Engineer: The target is the Trp operon repressor homolog from Xylella fastidiosa: MSREQAFEMLIKILCKTDSTDDMKLILECILTRSEMEDLIDRIRIYNELLNTNNSQREVASKLGVSITKITRGAANLQDNNIKDFLRKKISY

The starting design is a 73-residue minibinder: SNMKKGIMALFAILIIDRAADHLANGDDDIRDLVYELLDYVDEADDVDDDSDEMDKILEKFFKVFRKILKKIS

How does it sit?

Analyst: All structures and binding outcomes here are computed, not measured. The binder's first helix lays Ile7, Phe11, Ile13 and Ile16 against largely nonpolar target surface, while its Asp17 forms a salt bridge with target Arg42. The second helix covers target Ile82 and Phe85 and pairs acidic side chains with target Lys88 and Lys89. The third rests on target Phe7, Ile11 and Cys15.

Engineer: What do the binder replacements Phe11→Tyr, Ile13→Tyr and Leu38→Ile do to the strength of the complex?

Analyst: They weaken it greatly in the prediction, so the starting design remains the incumbent, the best so far. There, binder Phe11 touches target Phe7 and Ile11, Ile13 touches target Ile43, Leu86 and Ile90, and Leu38 touches target Ile82 and Phe85. The variant has no reliable placement. Tyrosine hydroxyls may suit those greasy patches poorly, but no replacement is isolated.

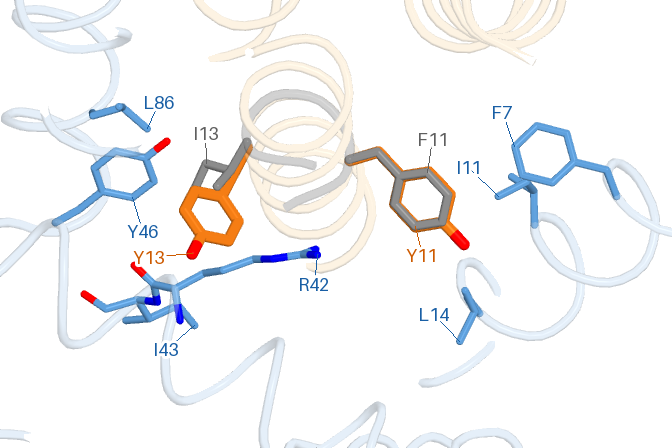
Binder Ile13→Tyr and Phe11→Tyr, old side chains gray and new orange, with target Phe7, Ile11, Ile43 and Leu86 among the residues in blue. In every panel, a dashed line is a polar contact in that particular model; a bond that most other predictions lack is treated as absent in the text.

Engineer: Do Ile7→Val, Tyr35→Asn and Leu38→Ile reduce the binder's affinity for the target?

Analyst: No, they raise the predicted affinity, and this variant becomes the incumbent. Binder Val7 still meets target Leu14 and Cys15, and Ile38 still meets target Ile82 and Phe85. Asn35 keeps a hydrogen bond to target Asn81 but lets go of target Asp79, which now pairs with binder Arg31. That salt bridge or a subtly better nonpolar fit could help, though the credit belongs to the set.

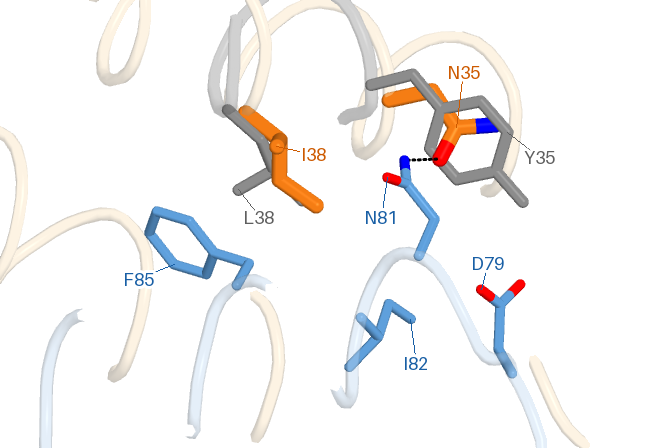
Binder Leu38→Ile and Tyr35→Asn beside target Asp79, Asn81, Ile82 and Phe85.

Engineer: How do Leu14→Met, Arg31→Lys and Ile38→Trp look for binding?

Analyst: Very poor; modelled binding deteriorates sharply, and the incumbent stays. These binder positions contact target Leu39, Asp79 and the Ile82/Phe85 patch respectively, but the variant's position is too uncertain to give new contacts. Tryptophan may be too bulky for that patch, although the other replacements could contribute.

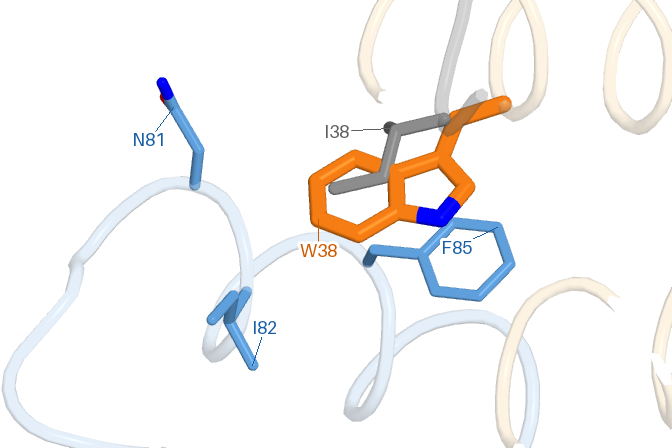
Binder Ile38→Trp with target Asn81, Ile82 and Phe85.

Engineer: What do Ala20→Ser and Lys63→Tyr do to the strength of the complex?

Analyst: They are predicted to weaken it, so neither is kept. Binder Ala20 grazes target Arg72 and Asn76, Ser20 grazes only the latter, and position 63 has no lasting contact either way. Despite gains elsewhere, hydrogen bonds disappear between the binder's Ile16 and target Asn76, and between its Asp17 and target Tyr46. Serine may be unsettling that polar cluster.

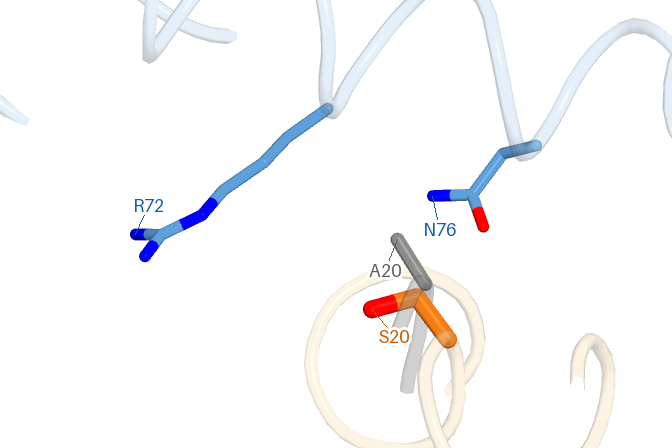
Binder Ala20→Ser near target Arg72 and Asn76.

Engineer: Do Val34→Asp and Asn35→Lys reduce affinity?

Analyst: Yes, computed affinity falls, and the incumbent stands. On the binder's second helix, Val34 sits against target Ile82 and Asn35 hydrogen-bonds to target Asn81. Both new side chains only brush those partners. A carboxylate is a poor neighbor for isoleucine, so lost packing, the lost hydrogen bond or both could be responsible.

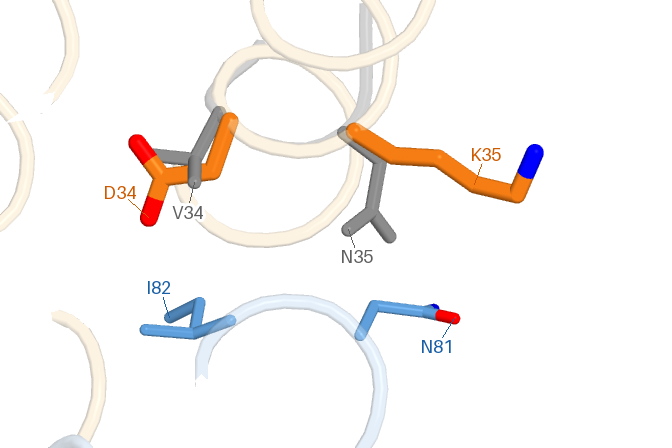
Binder Val34→Asp and Asn35→Lys with target Asn81 and Ile82.

Engineer: How does Arg66→Tyr look for binding?

Analyst: Unremarkable, with predicted binding about unchanged, so arginine stays. On the binder's third helix, Arg66 forms a salt bridge with target Glu4 and leans on target Phe7, whereas tyrosine just rests against that glutamate. Binder Asp21 also loses its bridge to target Arg72. These contacts appear dispensable or compensated here.

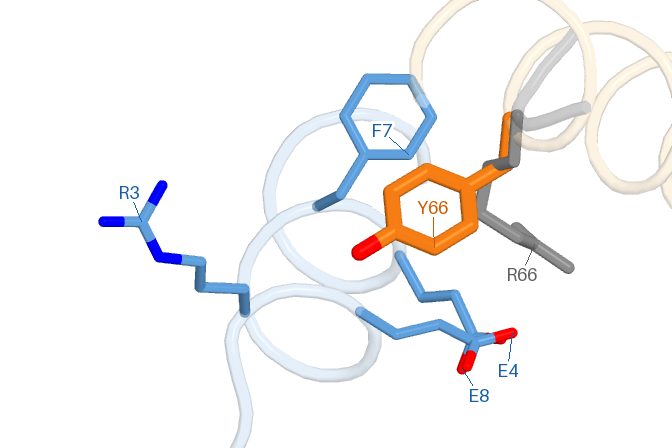
Binder Arg66→Tyr among target Arg3, Glu4, Phe7 and Glu8.

Engineer: What does Arg18→Glu do to the strength of the complex?

Analyst: It strengthens the modelled complex, giving a new incumbent. Arg18, on the binder's first helix, has no stable partner on the target, while Glu18 forms a salt bridge with target Arg42. This replacement stands alone, so it earns the credit, and complementary charge is the likely reason.

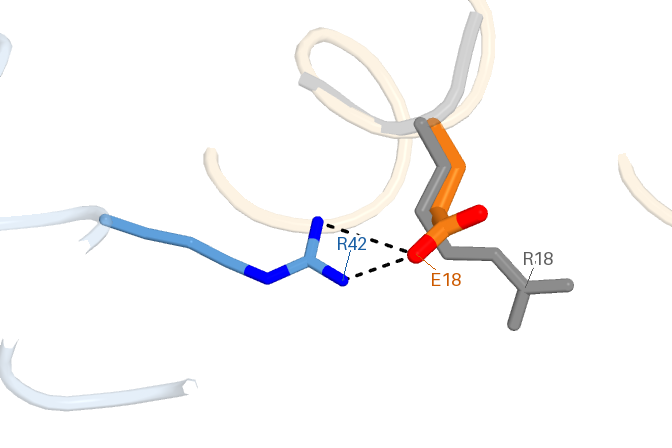
Binder Arg18→Glu with target Arg42.

Engineer: Does Leu14→Tyr reduce affinity?

Analyst: No, it leaves expected affinity about as is, and leucine is retained. Binder Leu14 contacts target Leu39, while tyrosine lies against target Arg42 instead. One packing contact seems to substitute for the other.

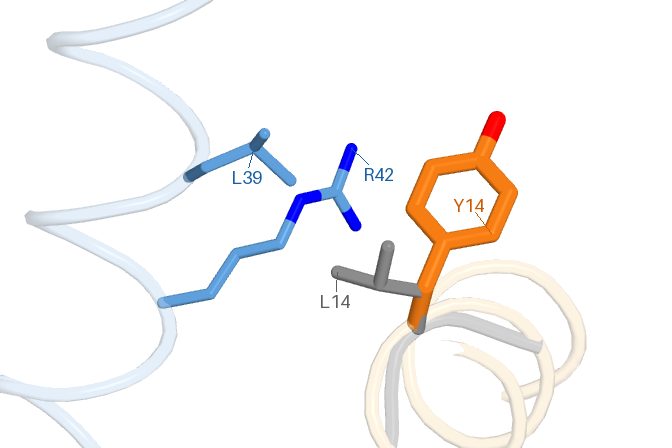
Binder Leu14→Tyr beside target Leu39 and Arg42.

Engineer: How do Leu14→Ile and Glu18→Arg look for binding?

Analyst: Poor; predicted binding deteriorates, and the variant is dropped. Binder Ile14 still reaches target Leu39, but Arg18 puts a positive charge close to target Arg42 in place of the salt bridge. The charge reversal is the likelier cause, since it undoes a replacement that helps by itself.

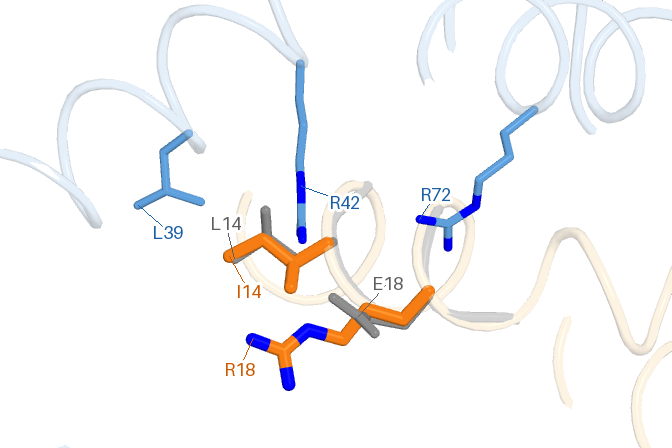
Binder Leu14→Ile and Glu18→Arg with target Leu39, Arg42 and Arg72.

Engineer: What do Met3→Val, Ala20→Ser and Asn25→Gly do to the strength of the complex?

Analyst: Nothing notable in the prediction, so the incumbent holds. Binder Met3 spans target Cys15, Thr17, Ser19 and Met23, while the shorter valine reaches only the cysteine. Ser20 gains a hydrogen bond to target Arg72, but those from binder Ile16 to target Asn76 and binder Asp17 to target Tyr46 vanish again. Binder position 25 has no persistent contact in either form. Opposing effects may be cancelling.

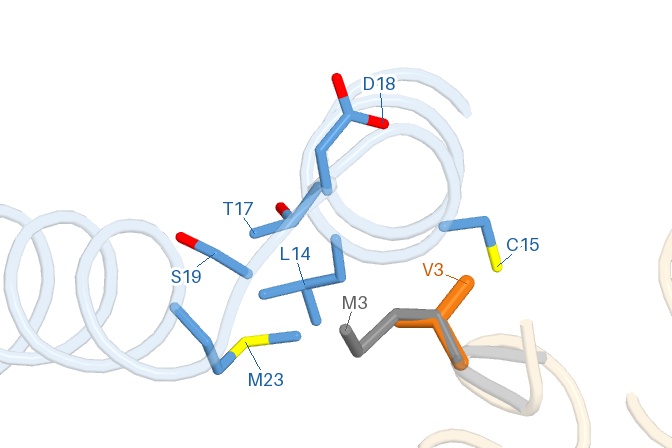
Binder Met3→Val near target Cys15, Thr17, Ser19 and Met23.

Engineer: Do Met3→Tyr and Ile16→His reduce affinity?

Analyst: Yes, they reduce predicted affinity greatly, and neither carries forward. Binder Tyr3 adds hydrogen bonds to target Thr20. His16 still touches target Asn76 and Ile82, but loses the backbone hydrogen bond to the former and the packing against target Phe85. Binder Asp17 also loses its bond to target Tyr46. A polar ring at a hydrophobic site is a plausible cause, though its effect is not separated from the tyrosine's.

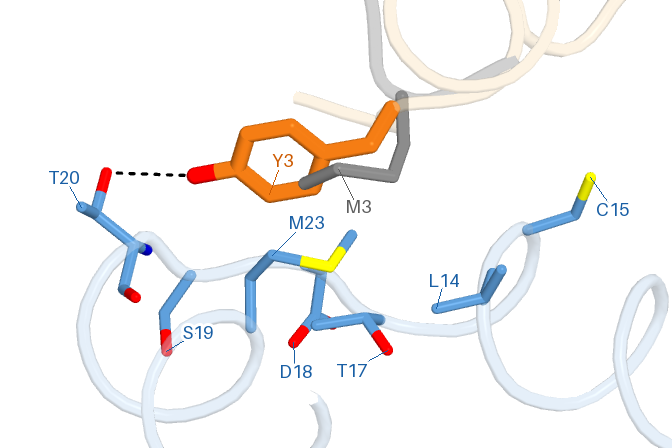
Binder Met3→Tyr with target Thr17, Asp18, Ser19, Thr20 and Met23.

Engineer: How do Glu18→Gln, Asp39→Asn and Val47→Ala look for binding?

Analyst: Poor; computed binding declines, leaving the incumbent in place. Neutral Gln18 only skims target Arg42, where glutamate makes a salt bridge. Binder positions 39, on the second helix, and 47, in a loop, have no regular target contact before or after. That points again to the charge at position 18, without excluding indirect effects from the others.

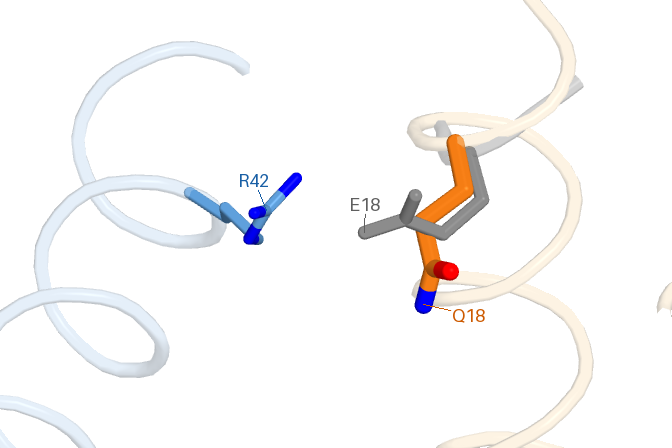
Binder Glu18→Gln with target Arg42.

Engineer: What does Ala20→Ser alone do to the strength of the complex?

Analyst: It weakens the predicted complex, so alanine stays. Serine turns a faint contact with target Arg72 into a hydrogen bond. However, binder Ile16 loses its backbone hydrogen bond to target Asn76, and binder Asp17 loses both bonding and packing with target Tyr46. Those two hydrogen bonds disappear in every Ser20 variant, suggesting that the hydroxyl costs its neighbors more than it contributes. It also hints that Met3→Val or Asn25→Gly offsets that cost in the earlier combination.

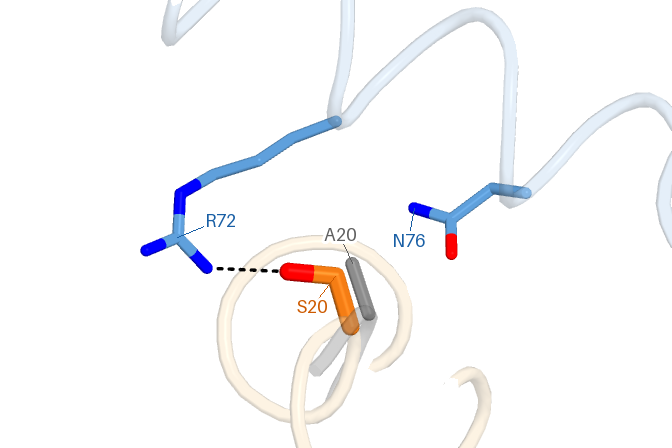
Binder Ala20→Ser beside target Arg72 and Asn76.

Engineer: Do Met3→Val and Asn35→Tyr reduce affinity?

Analyst: No, they raise modelled affinity, making this variant the incumbent. Binder Val3 again keeps only target Cys15. Where Asn35 hydrogen-bonds to target Asn81, Tyr35 bonds to target Asp79 and lies against both. Binder Arg31 loses its bridge to that aspartate, and binder Ile38 its contact with target Asn81. The ring's broader contact may help, but an earlier variant improves while removing it, so valine or the surrounding residues may matter as much.

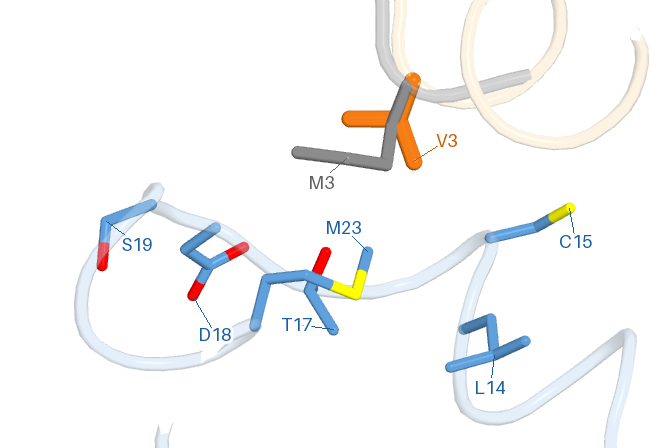
Binder Met3→Val with target Cys15, Thr17, Ser19 and Met23.

Engineer: Which design is best overall?

Analyst: This incumbent, with the sequence: SNVKKGVMALFAILIIDEAADHLANGDDDIRDLVYELIDYVDEADDVDDDSDEMDKILEKFFKVFRKILKKIS

It carries Met3→Val, Ile7→Val, Arg18→Glu and Leu38→Ile, with Tyr35 restored. Its interface is confidently modelled, and its predicted binding is far better than the starting design's.

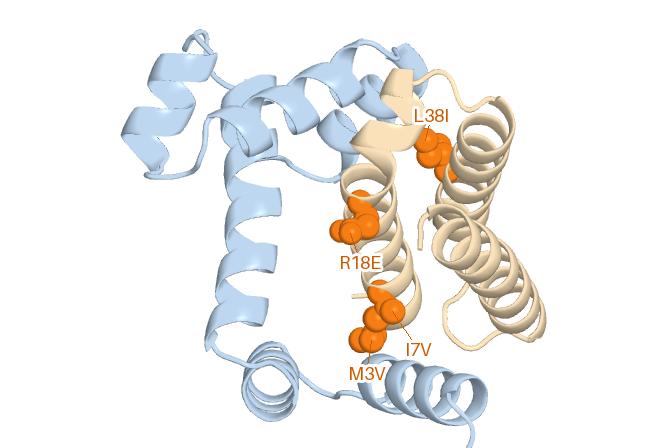
The whole final complex, target pale blue and binder pale orange, with side chains that differ from the start as orange spheres.

Engineer: What does this target want from a binder?

Analyst: The predictions favor nonpolar packing alongside well-placed acids. Binder Phe11, Phe62 and Phe65 cover the target's Phe7/Ile11 patch, Ile13 meets target Leu86 and Ile90, and Ile16, Val34 and Ile38 cover the target's Ile82/Phe85 patch. Valine suffices at binder positions 3 and 7, beside target Cys15.

The clearest preference is for a negative charge at binder position 18, joining Asp17 against target Arg42. Binder Asp21, Asp42 and Asp45 pair with target Arg72, Lys88 and Lys89, though no variant replaces them. Alanine at binder position 20 appears to preserve the hydrogen bonds to target Tyr46 and Asn76. Binder position 35 accommodates tyrosine or asparagine, and positions 14 and 66 tolerate tyrosine.

The predictions argue against arginine at binder position 18 and serine at 20. Less certainly, since the replacements come in groups, they disfavor glutamine at 18, lysine at 35, tryptophan at 38, and more polar side chains at 11, 13, 16 and 34.